The target is a winged helix-turn-helix DNA-binding protein from Bacteroidales.

Target sequence: MNYNANVGNDVGNDMNDREMQLINLIRKEPKITAKDIANILNLSKRQCERIIADLKNKGMLSRRGTNRTGYWKVEDL

Starting binder, a nanobody numbered sequentially along its chain: QVQLQESGGGLVQAGGSLRLTCALSERAASAKVLGWFRQPPGKEREFVASLATLFGIAHYTDSVKGRFTISRDNAENTLYLQMNSLKTEDTAVYYCAAAESYDMTSVEAMDYWGQGTQVTVSS

Predicted starting complex, target first:
């Protein structure tokens, strides 16, 4: 069983469980760093970067702000 | 002021249960990570369980998964460790700890420590 995070309606939702966990962290703390996300979710740096890249490519996540004041924005689709 | 104080330790037979409690000052309760560590006889202090407080996400060392549960009561500023199916290997002094960083498991990352409570599991 590789997909149960969206019980009841899987159509139109293309996030896996790890992506959903990451989005939930960002909703609570938009300024959270990728390093802290990896630590909290017990992910390698590479895994965390891949999840972030996938969400950005899907248009679900963007990096906002400039320089060192950046934050994440969750995009509603 | 950051203060942590453990209680609930004692002597228990293998297979039994104990619930450890850590009373937290307001400052400790706001830490990014709250955790339980233990020092078995003759060994160095080791990670047991931790909680990323804002997110409610827990980590466990492999030997306690499925047997121990970390939780907190926000209203009472209290961290718990429910320990079930105890084994003689769980005998140790248990410490609660708090960190200002999100390093969930390292002893070196913890900024504040309690005094410890002894847990002894007899066969």
């Amino acid at each position: 069983m590789n997909y149960n995070a969206n019980v009841g309606n899987d159509v139109g939702n293309d996030m896996n469980d790890r992506e959903m966990q990451l989005i939930n962290l960002i909703r609570k703390e938009p300024k959270i760093t990728a390093k802290d996300i990896a630590n909290i979710l017990n992910l390698s740096k590479r895994q965390c970067e891949r999840i972030i890249a996938d969400l950005k490519n899907k248009g679900m996540l963007s990096r906002r702000g400039t320089n060192r004041t950046g934050y994440w924005k969750v995009e509603d689709l | 002021q950051v203060q942590l104080q453990e209680s609930g330790g004692g002597l228990v037979q293998a297979g039994g249960s104990l619930r450890l409690t850590c009373a937290l000052s307001e400052r400790a309760a706001s830490a990014k990570v709250l955790g339980w560590f233990r020092q078995p006889p003759g060994k160095e202090r080791e990670f047991v369980a931790s909680l990323a407080t804002l997110f409610g996400i827990a980590h466990y060392t492999d030997s306690v998964k499925g047997r121990f549960t970390i939780s907190r009561d926000n209203a009472e500023n209290t961290l718990y460790l429910q320990m079930n199916s105890l084994k003689t290997e769980d005998t140790a002094v248990y410490y609660c700890a708090a960190a200002e960083s999100y390093d969930m498991t390292s002893v070196e990352a913890m900024d504040y420590w309690g005094q410890g409570t002894q847990v002894t599991v007899s066969s």

Nothing here is measured: every structure and every effect on binding is a prediction.

The first trial puts tryptophan in place of the binder's Leu54, in CDR2, and leucine in place of Thr105, in CDR3. Leu54 makes a backbone hydrogen bond to the target's Lys28, while Thr105 has no lasting contact. Are these mutations predicted to strengthen binding?

Result: Yes, likely, and the variant becomes the running best. Trp54 keeps the bond, Leu105 grazes the target's Asn42, and the binder shifts, taking its Ala52 off the target's Ile40. Larger hydrophobic side chains may fit better, but neither can be credited alone.

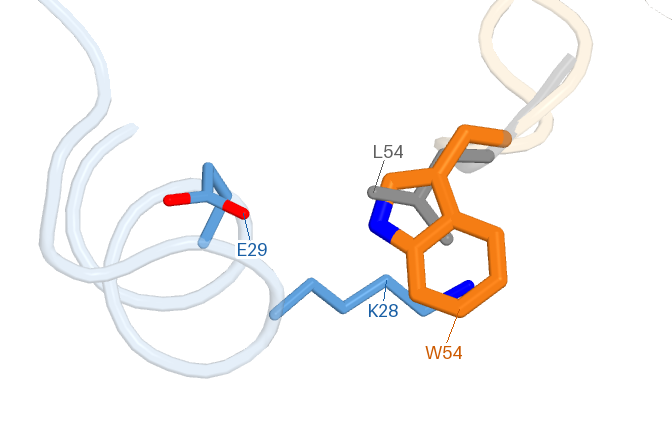
Tryptophan (new, orange) in place of Leu54 (old, gray), with the target's Lys28 and Glu29 (blue). These views use one predicted model apiece and draw its polar contacts as dashes; the discussion ignores those that don't recur across predictions.

Next come tyrosine in place of Phe55 and methionine in place of Ile57, both in CDR2. Phe55 rests on a patch formed by the target's Leu25, Lys28, Glu29, Ile32 and Ile40, and Ile57 touches Leu25 and Ile40. What is the predicted net effect on binding?

Result: A large loss. Tyr55 covers the same patch, while Met57 trades Leu25 for the target's Gln21. A hydroxyl may be costly to bury in this largely greasy spot, though methionine could also be responsible.

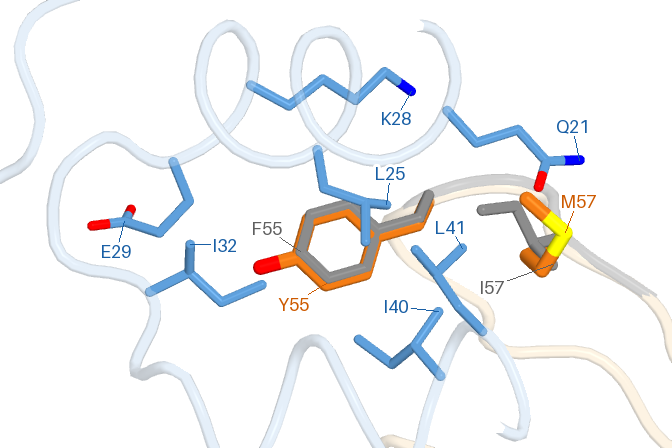
Tyrosine at 55 and methionine at 57, with the target's Gln21, Leu25, Ile32 and Ile40.

Now take leucine in place of Phe55, on that patch, and isoleucine in place of Leu105, beside the target's Asn42. Is modelled binding preserved, improved or reduced?

Result: Greatly reduced, with no reliable binding pose. Leucine is hydrophobic but may be too small to stand in for the ring.

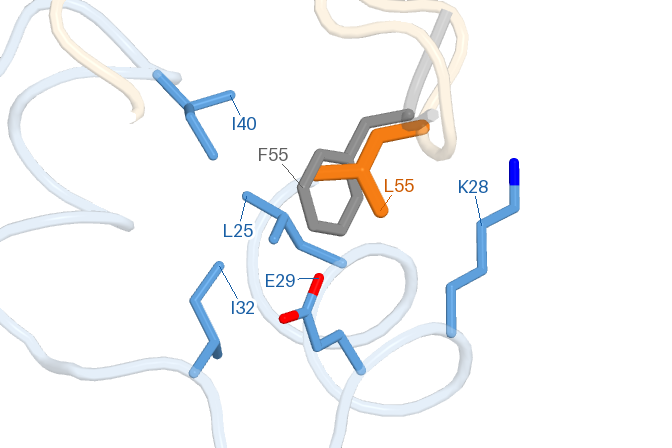
Leucine at 55, with the target's Leu25, Lys28, Ile32 and Ile40.

This trial combines tyrosine in place of Phe55, leucine in place of Ile57 and isoleucine in place of Tyr102. The first two sit on the patch, and Tyr102, in CDR3, lies against the target's Asp36 and Ile40. What happens to predicted binding?

Result: It likely drops steeply, and the variant cannot be placed with confidence. All three old residues touch Ile40, so the mutations may disturb the packing around it from several sides.

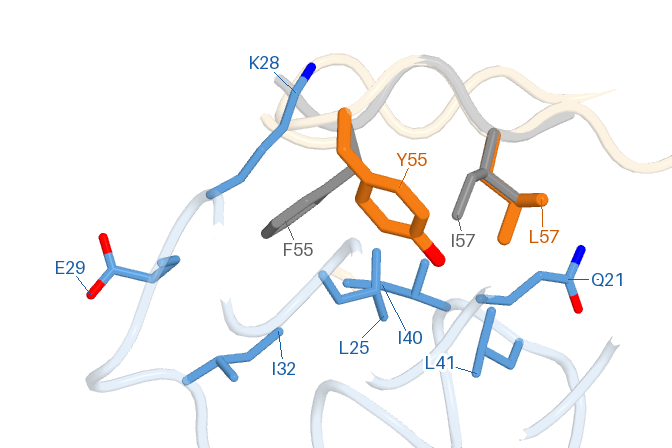
Tyrosine at 55 and leucine at 57, overlaid on the earlier pose, with the target's Leu25 and Ile40.

Consider isoleucine in place of Phe55, lysine in place of Ile57 and serine in place of Asp103. The first two cover the target's Leu25 and Ile40, while Asp103 only brushes its Asn39. Is this variant expected to bind more tightly than the running best?

Result: No; predicted binding is far weaker and the pose uncertain. Removing a ring and bringing a charge to a hydrophobic surface are both plausible causes.

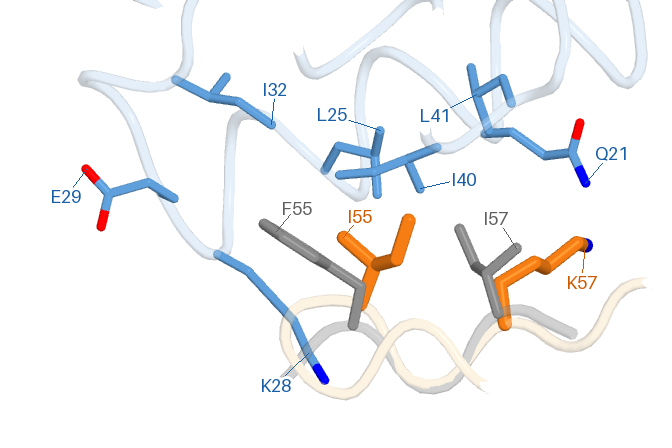
Isoleucine at 55 and lysine at 57, overlaid on the earlier pose, with the target's Leu25 and Ile40.

Suppose there is glutamate in place of Tyr102, which touches the target's Asp36 and Ile40, and serine in place of Asp103, near its Asn39. Would you keep the variant or drop it?

Result: Drop it; predicted binding suffers badly, and no dependable pose emerges. Glutamate may be repelled by Asp36, and it offers Ile40 little hydrophobic cover.

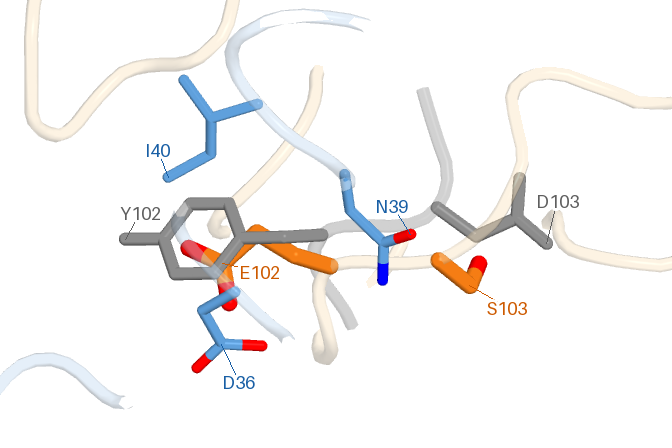
Glutamate at 102 and serine at 103, overlaid on the earlier pose, with the target's Asp36, Asn39 and Ile40.

The following trial has methionine in place of Ala31, phenylalanine in place of Trp54 and serine in place of Asp103. Ala31, in CDR1, makes no steady contact, Trp54 bonds through the backbone to the target's Lys28, and Asp103 skims its Asn39. Are these mutations expected to strengthen binding?

Result: Yes, predicted binding improves, and all three carry forward into the running best. Phe54 keeps the bond and also lies against Lys28, perhaps because its ring suits lysine's hydrocarbon stem. Met31 and Ser103 have no steady contacts, though they could help indirectly. Ser103 is evidently tolerable here, which points to its companion mutations in the previous two trials.

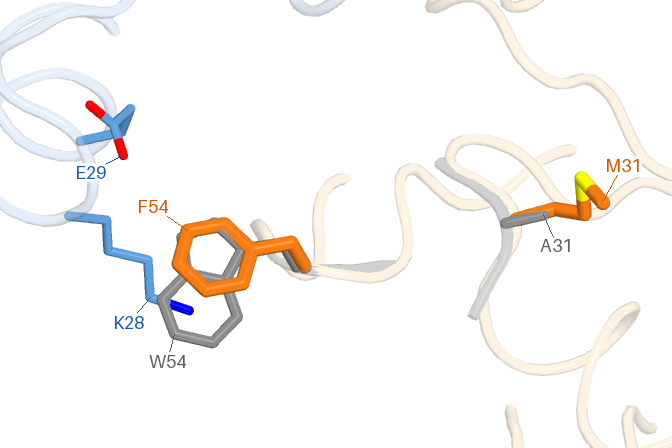
Phenylalanine at 54 and methionine at 31, with the target's Lys28 and Glu29.

Try asparagine in place of His59 and valine in place of Tyr102. His59, in CDR2, hydrogen-bonds to the backbone of the target's Ile40 and touches Leu41, while Tyr102 spans Asp36 and Ile40. What net effect on binding would you predict?

Result: A heavy loss. Asn59 keeps the bond but trades Leu41 for Asn42, and Val102 keeps the same partners. The binder's Leu105 settles onto Asn42, but its Met104 leaves Ile40. The smaller side chains probably bury less surface.

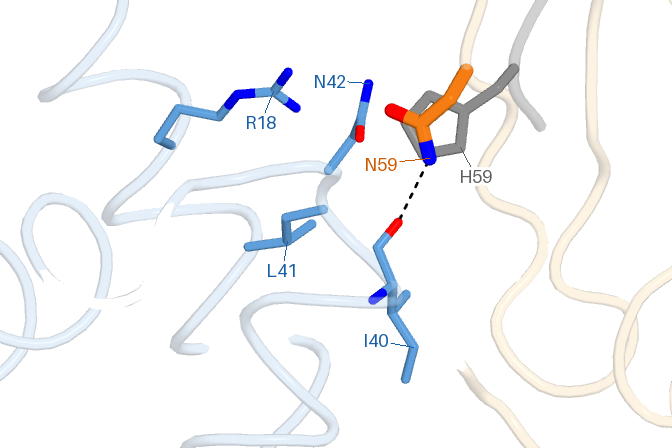
Asparagine at 59, with the target's Ile40, Leu41 and Asn42.

Here there is valine in place of Ile57, which touches the target's Leu25 and Ile40, and proline in place of Met104, which meets Ile40 from CDR3. Is predicted binding preserved, improved or reduced?

Result: Roughly preserved, and the running best stands. Val57 touches only Ile40, and Pro104 just reaches the target's Asn39. The binder's Tyr102 gains a backbone hydrogen bond to Asn39 and its Leu105 rests on Asn42, which may offset the lost packing.

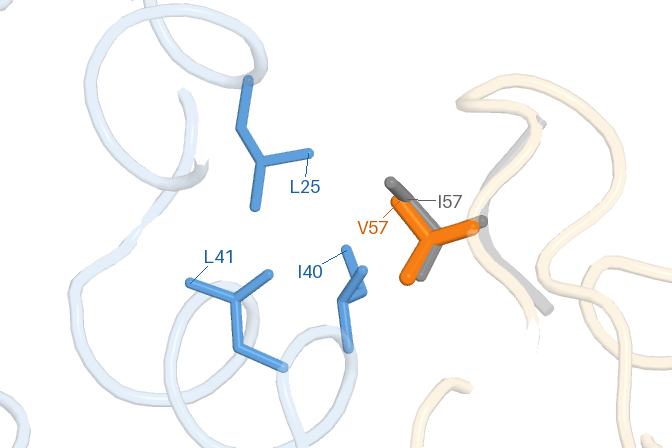
Valine at 57, with the target's Leu25, Ile40 and Leu41.

Valine in place of Ile57, over Leu25 and Ile40, now comes with threonine in place of Ala58, a CDR2 residue without steady contact. What happens to modelled binding?

Result: It likely goes up, making this the running best. Val57 again touches only Ile40, and Thr58 stays off the target. The backbone bond to Lys28 passes from Phe54 to Phe55, and Leu105 lies against Asn42. The loop may be better seated, but the contacts do not clearly explain the gain.

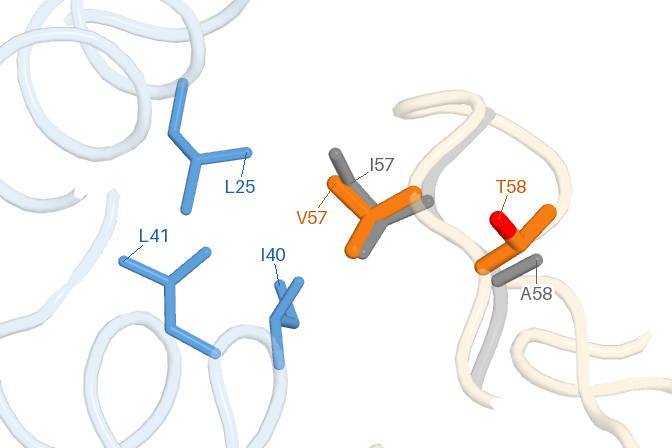
Valine at 57 and threonine at 58, with the target's Leu25, Ile40 and Leu41.

Now put tryptophan in place of Phe55, on the hydrophobic patch, and threonine in place of Leu105, against the target's Asn42. Is tighter binding expected than with the running best?

Result: No; modelled binding is much weaker. Trp55 covers the patch and hydrogen-bonds to the backbone of Leu25, but the bond to Lys28 goes, and Thr105 hardly reaches Asn42. The bigger ring may fit awkwardly, or leucine's packing may be missed.

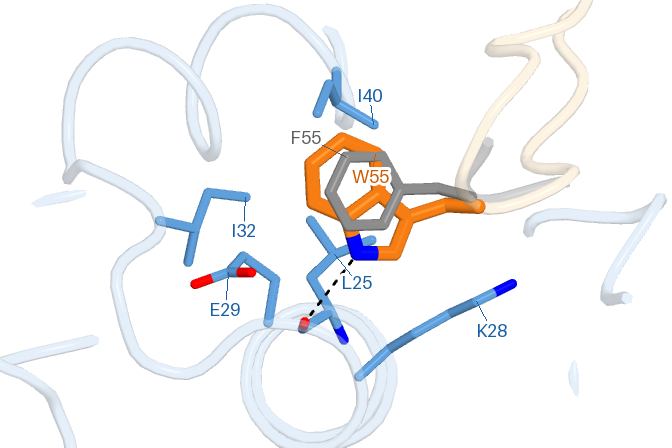
Tryptophan at 55, with the old binder overlaid on the new pose and the target's Leu25, Lys28 and Ile40.

Another trial has threonine in place of Phe54 and aspartate in place of Leu105, which lean on the target's Lys28 and Asn42 respectively. Would you keep it or drop it?

Result: Drop it; computed binding falls sharply. Thr54 scarcely touches Lys28 and Asp105 loses contact. Tyr102 gains a hydrogen bond to the target's Glu29, but Phe55 loses its bond to Lys28 and His59 leaves Leu41. Short polar side chains seem unable to replace the packing at these edges.

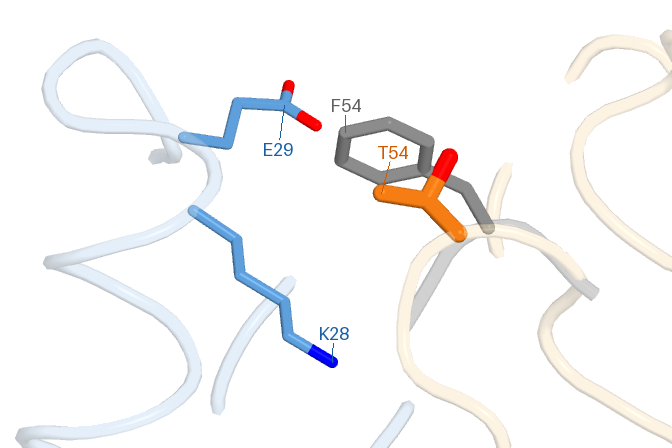
Threonine at 54, with the target's Lys28 and Glu29.

Take leucine in place of Tyr102 and tryptophan in place of Met104. Both old residues touch the target's Ile40, and Tyr102 also meets Asp36. Is this predicted to strengthen binding?

Result: No, it probably weakens it greatly. Leu102 keeps both partners, but Trp104 leaves Ile40 and only grazes Asn39. Since proline at 104 gives up the same contact in a neutral variant, the missing tyrosine or tryptophan's bulk seems the likelier cause.

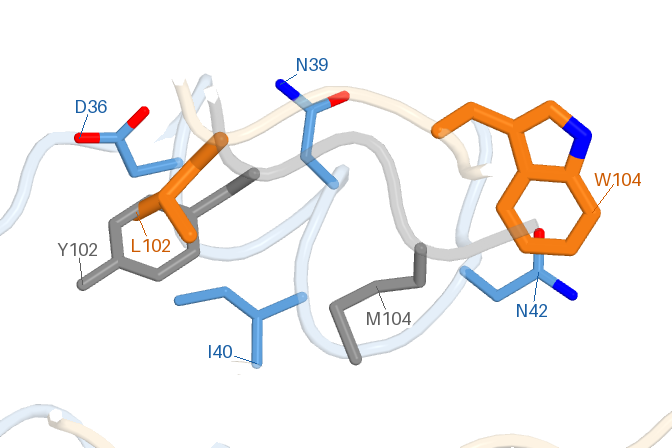
Leucine at 102 and tryptophan at 104, with the target's Asp36, Asn39 and Ile40.

Next is tyrosine in place of Phe54, on the target's Lys28, with aspartate in place of Tyr102, on its Asp36 and Ile40. What is the expected net effect on binding?

Result: A large loss, with no trustworthy pose. As with glutamate, an acid beside Asp36 is a plausible culprit, though Tyr54 cannot be judged separately.

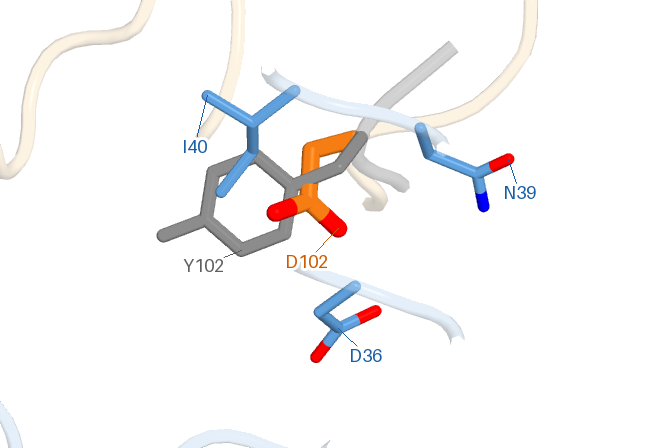
Aspartate at 102, overlaid on the earlier pose, with the target's Asp36, Asn39 and Ile40.

This variant has lysine in place of Phe55, asparagine in place of Tyr102 and aspartate in place of Met104, all residues that touch the target's Ile40. Is computed binding preserved, improved or reduced?

Result: Severely reduced, and the binder's position is uncertain. Polar and charged groups probably cannot supply the hydrophobic cover that Ile40 had.

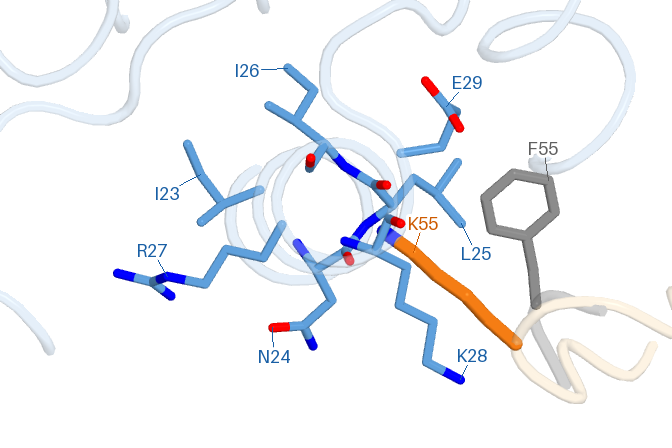
Lysine at 55, overlaid on the earlier pose, with the target's Leu25, Lys28 and Glu29.

Consider tyrosine in place of both His59 and Leu105. His59 bonds to the backbone of the target's Ile40 and touches Leu41, and Leu105 rests on Asn42. What happens to computed binding?

Result: It likely goes down a long way. Tyr59 loses the bond and lies on Asn42, which Tyr105 only skims. The binder shifts and Met104 leaves Ile40, suggesting that the two rings crowd this edge.

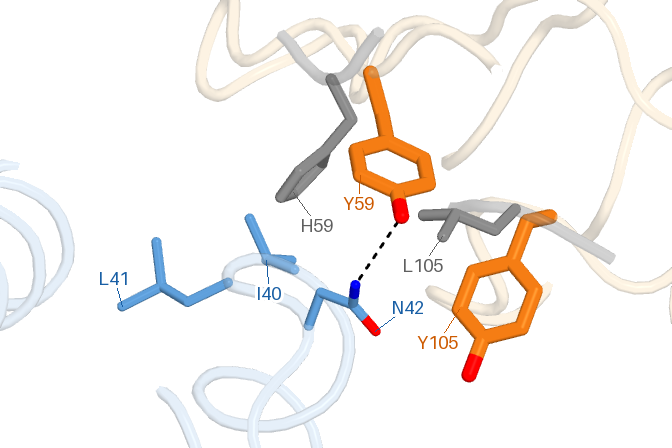
Tyrosines at 59 and 105, with the target's Ile40, Leu41 and Asn42.

Now there is lysine in place of Phe54, glutamine in place of Gly56 and tyrosine in place of Met104. Phe54 lies on the target's Lys28, Gly56 brushes it, and Met104 touches Ile40. Is this predicted to bind more tightly than the running best?

Result: No; it is predicted to be far weaker. Lys54 forms a salt bridge with the target's Glu29, Gln56 has no steady contact, and Tyr104 just reaches Asn39. An exposed ion pair may not repay the lost packing, and replacing glycine may strain the loop.

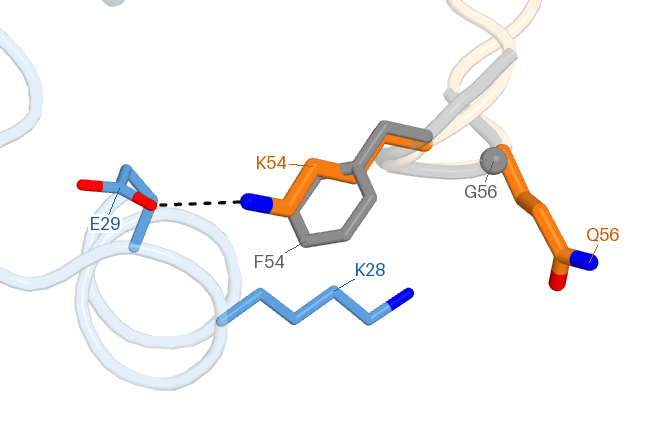
Lysine at 54 and glutamine at 56, with the target's Lys28 and Glu29.

Try aspartate in place of Phe54, on the target's Lys28, and leucine in place of Phe55, which spans the patch and bonds to Lys28. Would you keep this variant or drop it?

Result: Drop it; expected binding suffers greatly. Asp54 only grazes Lys28, forming no salt bridge. Leu55 keeps Leu25, Lys28 and the bond but loses Glu29, Ile32 and Ile40, which suggests it lacks the ring's reach.

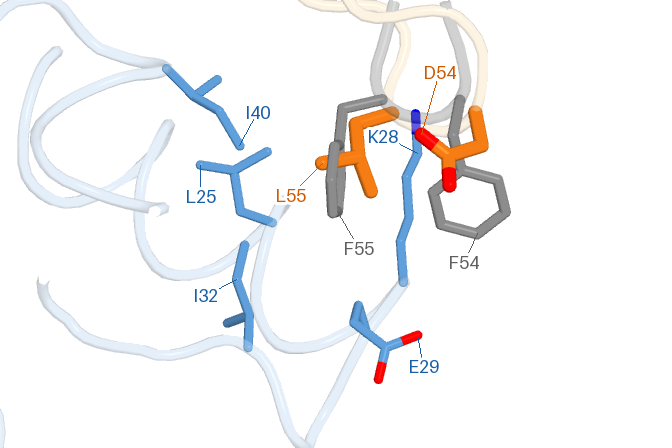
Leucine at 55 and aspartate at 54, with the target's Leu25, Lys28, Ile32 and Ile40.

Take tyrosine in place of Phe55, isoleucine in place of Gly56 and phenylalanine in place of Tyr102. Phe55 covers the patch, Gly56 brushes the target's Lys28, and Tyr102 meets Asp36 and Ile40. Are these mutations expected to strengthen binding?

Result: No, they probably weaken it considerably. The packing partners stay the same, though position 55 loses its backbone bond to Lys28. Contacts explain little here; the added hydroxyl, the removed one or the lost glycine could each matter.

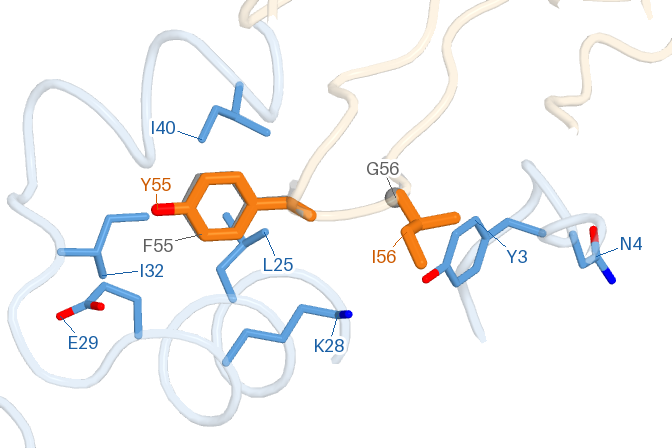
Tyrosine at 55 and isoleucine at 56, with the old binder overlaid on the new pose and the target's Leu25, Lys28 and Ile40.

The best design overall comes from the trial pairing Val57 with Thr58, and it also carries Met31, Phe54, Ser103 and Leu105. It is predicted to bind far better than the starting nanobody, with a confidently modelled interface.

Final sequence: QVQLQESGGGLVQAGGSLRLTCALSERAASMKVLGWFRQPPGKEREFVASLATFFGVTHYTDSVKGRFTISRDNAENTLYLQMNSLKTEDTAVYYCAAAESYSMLSVEAMDYWGQGTQVTVSS

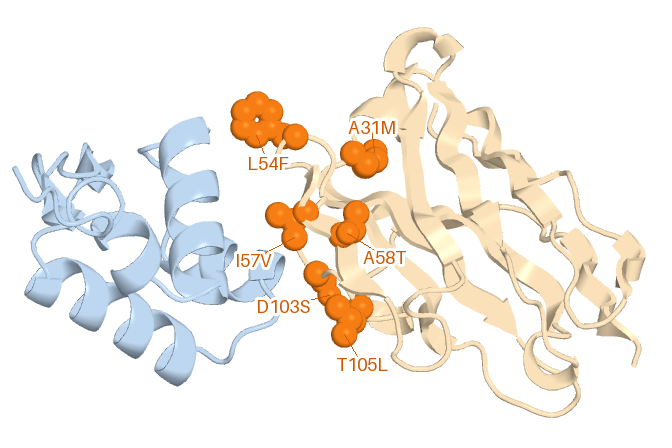
The final complex, with the target pale blue, the binder pale orange and the side chains that differ from the start as orange spheres.

The predictions favor hydrophobic cover for the target's helical Ile40 and the neighboring patch of Leu25, Lys28, Glu29 and Ile32. The binder's Phe55 and Tyr102 appear to carry this interface, since every variant replacing either fares far worse, although always with other mutations present. Around them, the favored residues are phenylalanine at 54 against Lys28, a compact branched side chain at 57, histidine at 59 bonding to the backbone of Ile40, and leucine at 105 against Asn42. Methionine at 104 adds cover for Ile40 but seems less essential.

The predictions argue against charges on the hydrophobic patch, acids near the target's Asp36, small polar residues at 54 and 105, bulky rings at 104 and, more tentatively, replacing Gly56. On this target, a new hydrogen bond or salt bridge is not expected to make up for much lost packing.